# A nanobody against a glutaredoxin-like domain from Corynebacterium mycetoides

The nanobody covers a largely acidic face of this glutaredoxin-like domain, where a stretch of strand, parts of two helices and nearby loops meet.

Target sequence: MKNVALMVRSTCGSCDRVARQIQPVVSAAGASLELVDVDRDPEMAAEYGDRVPVVVIDGEEFACWEVDNDDLAAELAD

Starting nanobody: DVQLVESGGGLVQPGGSLRLSCAASESIFSNNPMAWYRQGPGEQRELVAVITARGRTSYADSVKGRFTISRDNAKNMVYLLMSNLRPEDTAVYYCNRSKNGPWGQGTQVTVSS

Computed backbone of the complex, before any changes:
């Protein structure tokens, strides 16, 4: 089972939209989706904060700002 | 040691093109996403484009369709091909892995008629 983390922050207007966009694809692939607030950790804020929302799959950054659902589905089917 | 070296900037007319290069140390580059940032006169540094270790790209809306980021993992190089340049693209351009790292000197891009 792959684990998808969406790096977000409370000030990010598009983060909720992207979370809703990818949830069906993640669920259909049998993967987990976790939203991670980068502001809980200064190192995460420095790493991801300028790029939220960031899709991270099993610890590897997949995409930031926007994500294509077909690309995501293909990556998760791997 | 110098860990990031940007090059390829210059003076160009509106509508012109430039290709920027970034040589990065292994510790900054390897298995990390890489990005280009820019800082215009009197402005804050802003993220322009990101490329993941596997080659997936993302762009700021202001440059989408005009800029292309790429990387050469064998050479630890990152590139930014800039096309159809506009005066608002005038800035010092920097590459980095988006996290806690030193910044290079950057490379100046000036778009002016």
């Amino acid at each position: 089972m792959k684990n998808v983390a969406l790096m977000v922050r409370s000030t990010c207007g598009s983060c909720d939209r992207v979370a809703r966009q990818i949830q069906p694809v993640v669920s259909a692939a049998g993967a987990s989706l976790e939203l991670v607030d980068v502001d809980r950790d200064p190192e995460m804020a420095a790493e991801y904060g300028d790029r939220v929302p960031v899709v991270v799959i099993d610890g590897e950054e997949f995409a930031c700002w926007e994500v294509d659902n077909d690309d995501l589905a293909a990556e998760l089917a791997d | 040691d110098v860990q990031l070296v940007e090059s390829g900037g210059g003076l160009v007319q509106p509508g012109g093109s430039l290709r920027l290069s970034c040589a990065a140390s292994e510790s900054i580059f390897s298995n990390n996403p890489m990005a280009w940032y820019r800082q215009g006169p009197g402005e804050q540094r802003e993220l322009v484009a990101v490329i993941t270790a596997r080659g997936r790209t993302s762009y700021a809306d202001s440059v989408k369709g005009r800029f292309t980021i790429s990387r050469d993992n064998a050479k630890n190089m990152v590139y930014l091909l800039m096309s159809n340049l506009r005066p608002e693209d005038t800035a010092v351009y920097y590459c980095n892995r988006s996290k806690n790292g030193p910044w290079g000197q950057g490379t100046q891009v000036t778009v002016s008629s």

Numbering is sequential along each chain, not by an antibody scheme. On the target, the strand residues run from Glu60 to Cys64, with Trp65 just beyond. Glu47 lies in one helix, near the loop residue Arg51, and Asp71 and Glu75 lie in the other. The binder lays CDR2 against the strand and the second helix, CDR3 against Glu47 and Arg51, and part of its framework against Trp65.

All structures and effects here are computed predictions, judged at the interface, and none is a measurement. Each mutant is compared with the parent, meaning the best design up to that point.

## 1. S58D

S58D is predicted to weaken binding. In the parent, Ser58 of CDR2 hydrogen bonds to the backbone of the target's Cys64. The mutant has no reliably placed complex, so its contacts are unknown, but a carboxylate cannot donate a hydrogen bond as a hydroxyl can and may be unwelcome on this acidic face.

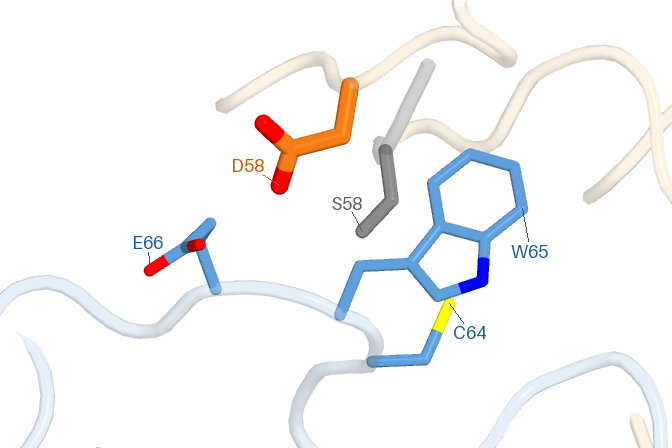
S58D beside target Cys64, Trp65 and Glu66, with the old side chain in gray, the new one in orange and target residues in blue. Dashes in these pictures mark polar contacts in a single prediction; a bond that most other predictions lack is treated as absent in the text.

## 2. R54I + Y59L

Together, R54I + Y59L are predicted to weaken binding severely. In CDR2, Arg54 packs against the target's Glu60 and forms a salt bridge with Glu75, while Tyr59 only grazes Trp65. The mutant's position is uncertain. Losing the charge pair is the likelier cause, though the two mutations cannot be separated.

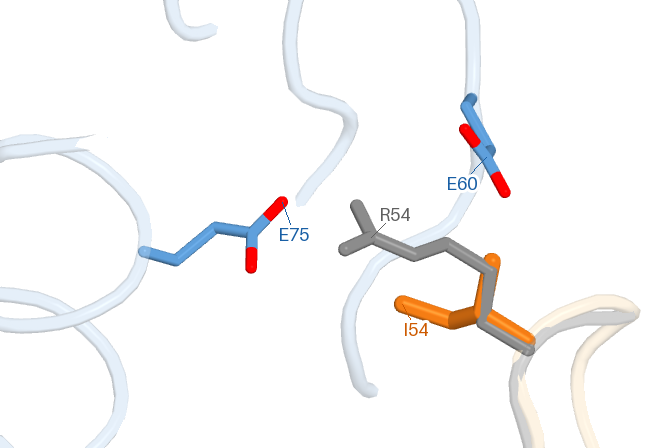
R54I near target Glu60 and Glu75, with the mutant laid onto the parent's pose.

## 3. R97W

The prediction for R97W is weaker binding. Arg97 in CDR3 forms a salt bridge with the target's Glu47, which a bulky, neutral indole cannot replace. That may be why no dependable pose emerges.

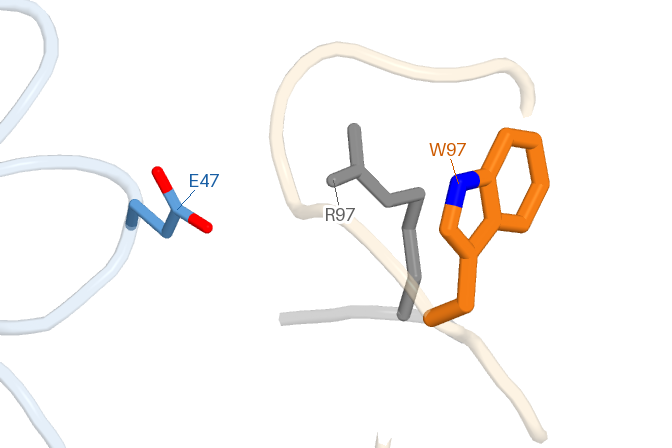
R97W next to target Glu47.

## 4. K99H

K99H leaves predicted binding essentially unchanged. Lys99 in CDR3 only brushes the target's Ala46 and Glu47, whereas histidine rests against Asp50. The binder's Asn100 gains contact with Ala46, but Ser98 loses its hydrogen bond to the target's Arg51. Gains and losses seem to cancel, and the parent stays.

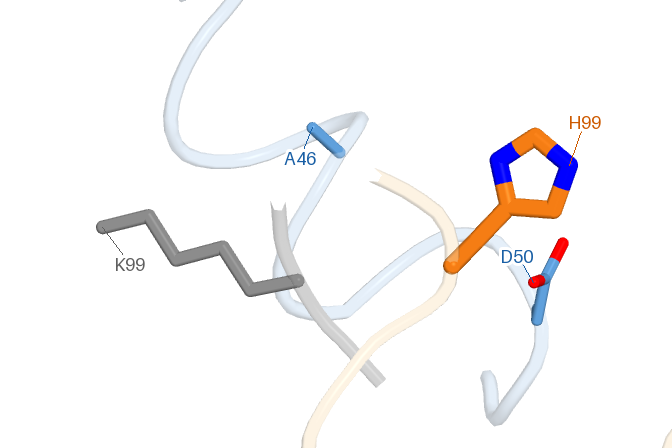
K99H near target Ala46 and Asp50, with the parent laid onto the mutant's pose.

## 5. R54D + S98T

A large loss of binding is predicted for R54D + S98T, and the complex cannot be modelled with confidence. Aspartate puts a negative charge where Arg54 meets the target's Glu60 and Glu75. In CDR3, threonine adds a methyl group where Ser98 touches and hydrogen bonds to the target's Arg51. Charge repulsion is the simpler explanation, but either mutation could contribute.

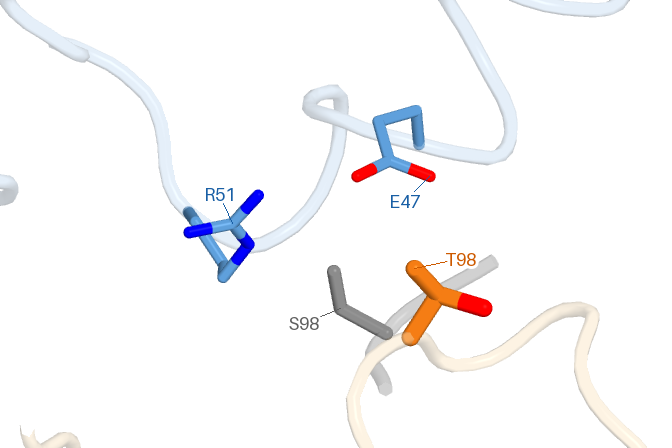
S98T beside target Glu47 and Arg51.

## 6. S98D + K99R

S98D + K99R is predicted to strengthen binding, and this mutant becomes the parent. Where Lys99 made only glancing contact, Arg99 packs against the target's Ala46 and Asp50, forms a salt bridge with Asp50 and makes a backbone-to-backbone hydrogen bond with Ala46. Asp98 gives up serine's contacts with Arg51 and lies against Glu47, an awkward pairing of like charges.

Elsewhere in the binder, Asn100 now hydrogen bonds to the backbone of Glu43, Leu47 reaches Asp50, and Ser58 meets Trp65. CDR3 appears better seated, though this pair alone cannot show which mutation is responsible.

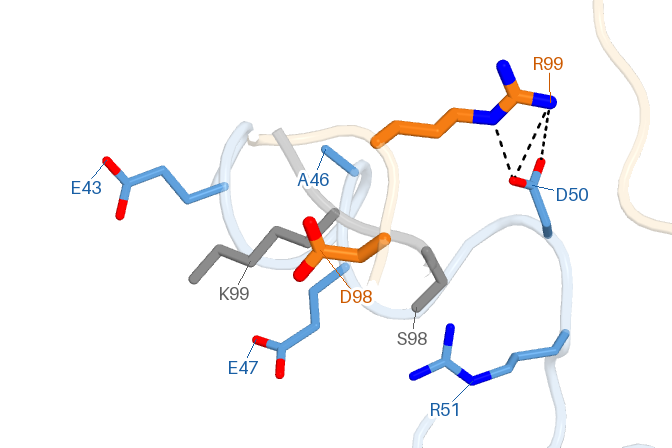
S98D + K99R among target Glu43, Ala46, Glu47, Asp50 and Arg51.

## 7. R54I + R56L

With R54I + R56L, predicted binding weakens sharply. The parent's Arg56 in CDR2 hydrogen bonds to the backbone of the target's Phe62, packs against Phe62, Ala63 and Asp71, and forms a salt bridge with Asp71. Aliphatic side chains can replace neither these polar bonds nor Arg54's bridge to Glu75, which plausibly explains why the mutant finds no convincing pose.

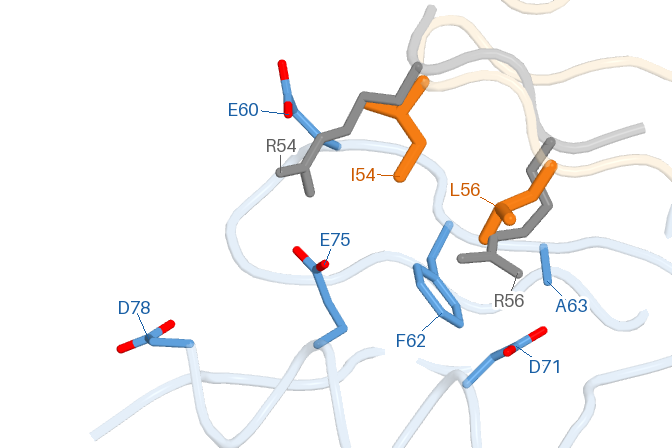
R54I + R56L facing target Glu60, Phe62, Ala63, Asp71, Glu75 and Asp78.

## 8. P33V

P33V is predicted to strengthen binding and is carried forward. Proline and valine at this CDR1 position both pack against the target's Glu61, so the contacts do not explain the gain. Valine may fit a little differently, or leave the backbone freer to settle.

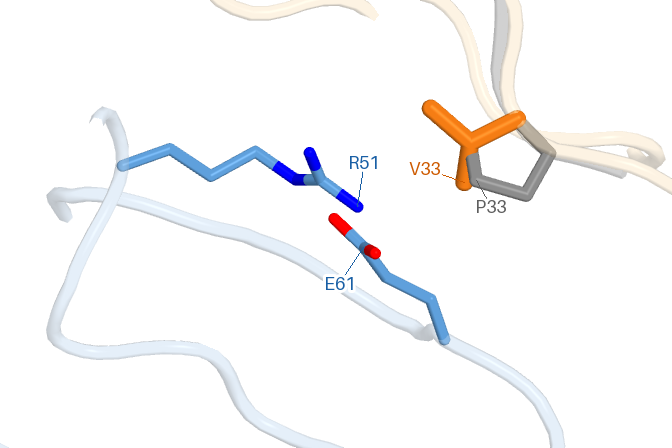
P33V near target Arg51 and Glu61.

## 9. S58W

Binding is predicted to weaken greatly with S58W. The parent's Ser58 both bonds to the backbone of the target's Cys64 and touches Trp65, and the mutant has no trustworthy pose. Tryptophan is probably too large to sit so close to the strand. Taken with the aspartate result, this suggests a site suited to a small, neutral hydroxyl.

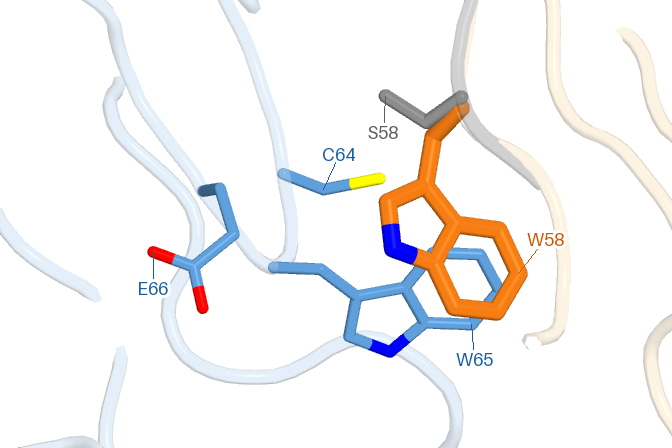
S58W beside target Cys64, Trp65 and Glu66, with the mutant laid onto the parent's pose.

## 10. V50L

V50L is predicted to weaken binding. Val50 in CDR2 packs against both Arg51 and Cys64 of the target, while leucine keeps only Arg51. Both side chains are hydrophobic, so shape is the likely difference: valine branches close to the backbone and seems to fill this space better.

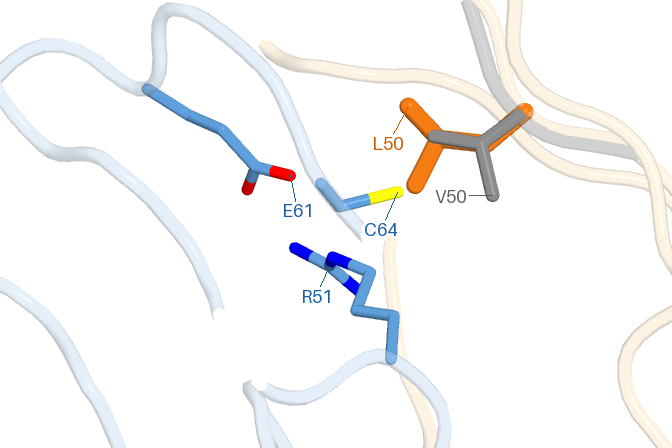
V50L among target Arg51, Glu61 and Cys64.

## 11. R99K

Restoring lysine with R99K weakens predicted binding. Lysine retains the backbone hydrogen bond to the target's Ala46, the packing against Ala46 and Asp50, and the salt bridge, so no missing contact accounts for the result. Arginine's broad guanidinium may simply engage the carboxylate better. This reversal does show that Arg99 itself contributes in the current parent.

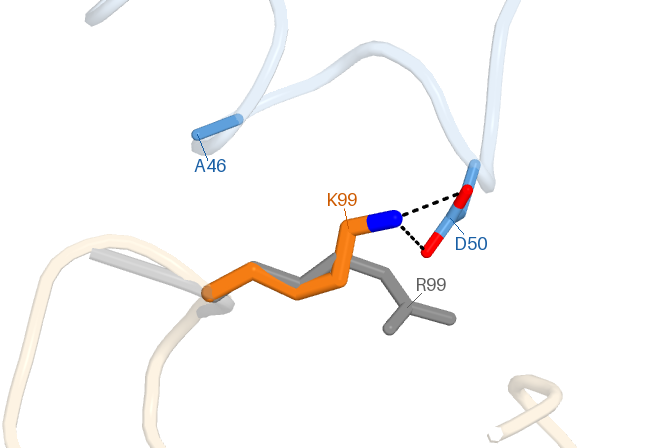
R99K beside target Ala46 and Asp50.

## 12. V33K + R99K

V33K + R99K is predicted to weaken binding markedly, and no reliable pose remains. The loss exceeds that of R99K alone, which suggests that Lys33 adds a cost of its own. Although Val33 rests against the target's acidic Glu61, a long, charged side chain apparently does not suit the position, perhaps for lack of room.

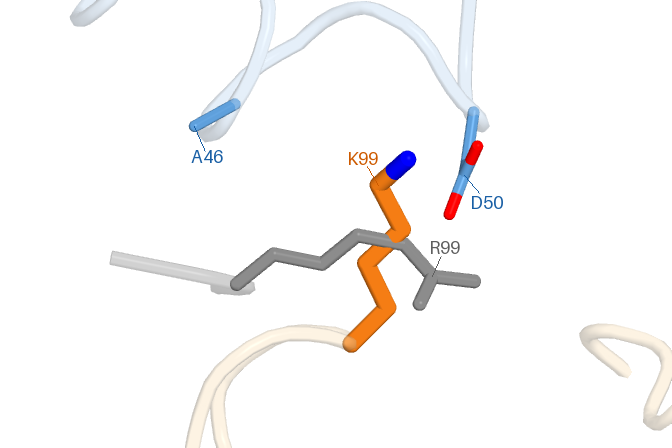
R99K, one of the two mutations, near target Ala46 and Asp50.

## 13. A53R + G101A

Stronger binding is predicted for A53R + G101A, and both mutations pass into the parent. Ala53 in CDR2 hardly reaches the target's Glu60, whereas arginine forms a salt bridge with it. Position 101 in CDR3 makes no consistent target contact as either glycine or alanine. The new charge pair is the natural explanation, but an effect of Ala101 on the loop cannot be excluded.

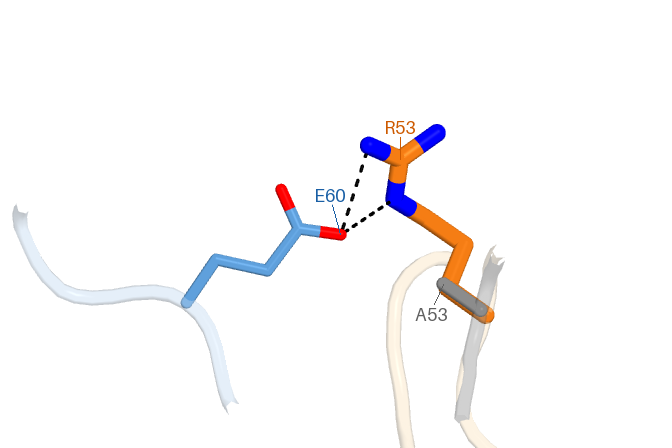
A53R next to target Glu60.

## 14. R53N + S58P

R53N + S58P is predicted to weaken binding substantially. Asn53 only skims the target's Glu60, and the salt bridge is gone. Pro58 packs against Cys64 and Trp65 but lacks serine's hydrogen bond. The binder's Arg54 picks up contact with Glu60, while Thr52 loses Glu61 and Arg56 loses Ala63. CDR2 seems to loosen along the strand, and either mutation could be involved.

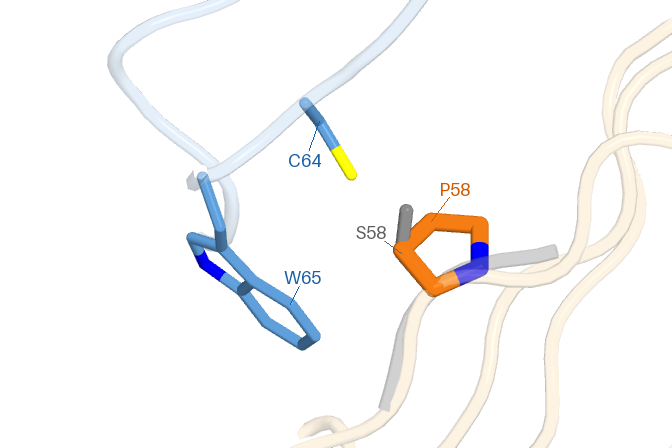
S58P beside target Cys64 and Trp65.

## 15. S58Y + D98P

Predicted binding falls steeply with S58Y + D98P, and the mutant's placement is unclear. Tyrosine keeps a hydroxyl but holds it at the end of a large ring, probably too far out to reproduce Ser58's bond to the target's Cys64. Proline removes Asp98's like-charge contact with Glu47 but may distort CDR3. Any benefit from removing that charge is hidden in the combined result.

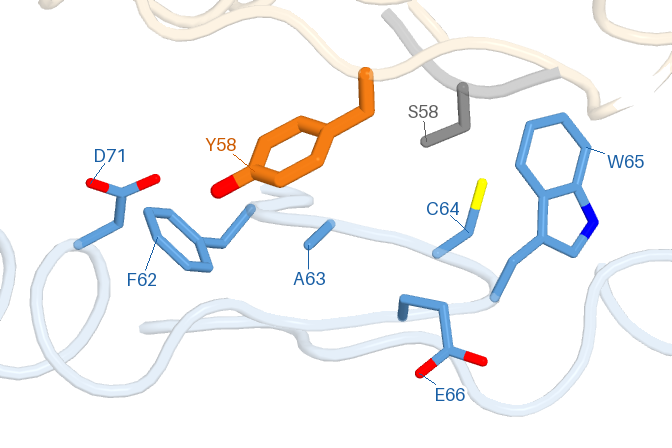
S58Y amid target Phe62, Ala63, Cys64, Trp65, Glu66 and Asp71.

## 16. Y59V + R99V

Y59V + R99V is predicted to weaken binding by a wide margin, with no well-defined complex. Valine has neither the reach nor the charge for Arg99's salt bridge to the target's Asp50. Tyr59 has only a fleeting contact with Trp65, but it may support the nanobody's own fold, so its loss could matter too.

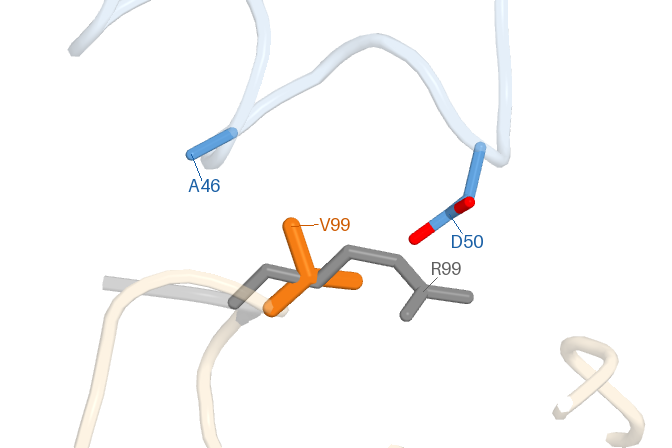
R99V near target Ala46 and Asp50, with the mutant laid onto the parent's pose.

## 17. V33A + D98R

For V33A + D98R, the prediction is much weaker binding. Arg98 turns the like-charge contact with the target's Glu47 into a salt bridge, but Ala33 scarcely reaches Glu61, against which valine packed. The binder's Ala60 gains contact with Trp65, and Asn100 with Ala46. However, Arg56 loses its hydrogen bond to Phe62 and its contact with Ala63, and Ser58 leaves Trp65. The extra salt bridge apparently cannot offset a poorer fit along the strand, and which mutation causes that shift is unresolved.

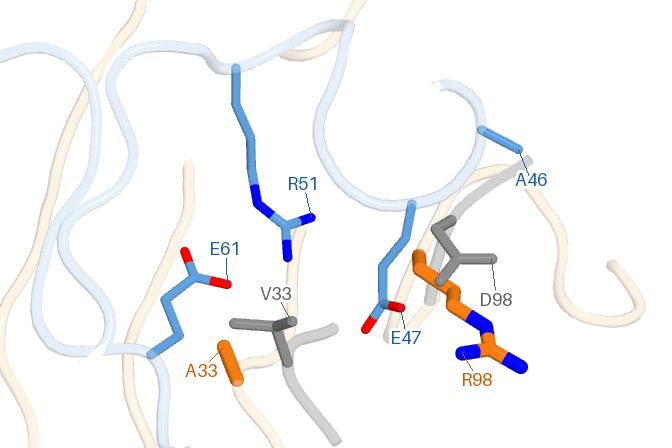
V33A + D98R with target Ala46, Glu47, Arg51 and Glu61.

## The best design and what this target wants

The best design is mutant 13, which carries P33V, A53R, S98D, K99R and G101A. Its interface is modelled with confidence, and it is predicted to bind much more strongly than the starting nanobody.

Final sequence: DVQLVESGGGLVQPGGSLRLSCAASESIFSNNVMAWYRQGPGEQRELVAVITRRGRTSYADSVKGRFTISRDNAKNMVYLLMSNLRPEDTAVYYCNRDRNAPWGQGTQVTVSS

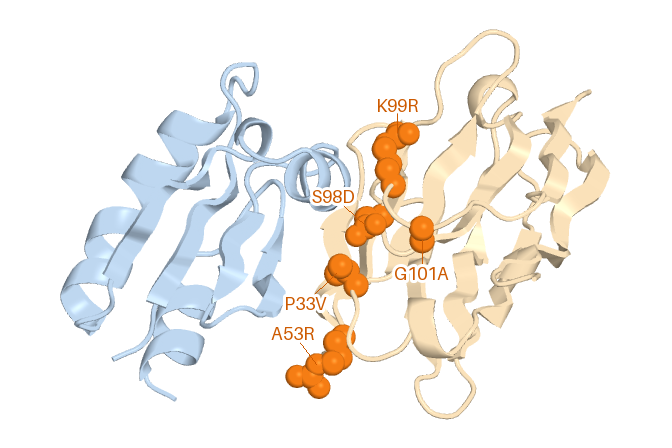
The whole final complex, with the target in pale blue, the binder in pale orange and the side chains that differ from the start as orange spheres.

The predictions favor arginines that reach the target's carboxylates: binder Arg53 to Glu60, Arg54 to Glu75, Arg56 to Asp71, and Arg99 to Asp50, where even lysine does less well. The evidence for the three in CDR2 comes from paired mutations and is less direct. Arg97 is also worth keeping, although its early salt bridge with Glu47 is not evident in the final model.

Between these charges, the predictions favor compact side chains and bonds to the target's backbone. Val33 suits Glu61, Val50 suits Arg51 and Cys64, and Ser58 supplies a small hydroxyl at the Cys64 backbone. Arg56, Arg99 and Asn100 bond to the backbones of Phe62, Ala46 and Glu43, respectively. Leu47 and Thr52 add packing, though neither is varied here.

The changes to avoid are bulk or negative charge at binder position 58, leucine at 50, lysine at 33, and neutral or acidic replacements for the arginines. Charge matching alone is an unreliable guide: the best design keeps Asp98 beside Glu47, and the predictions favor it over a mutant that gains a salt bridge there but loses contacts along the strand.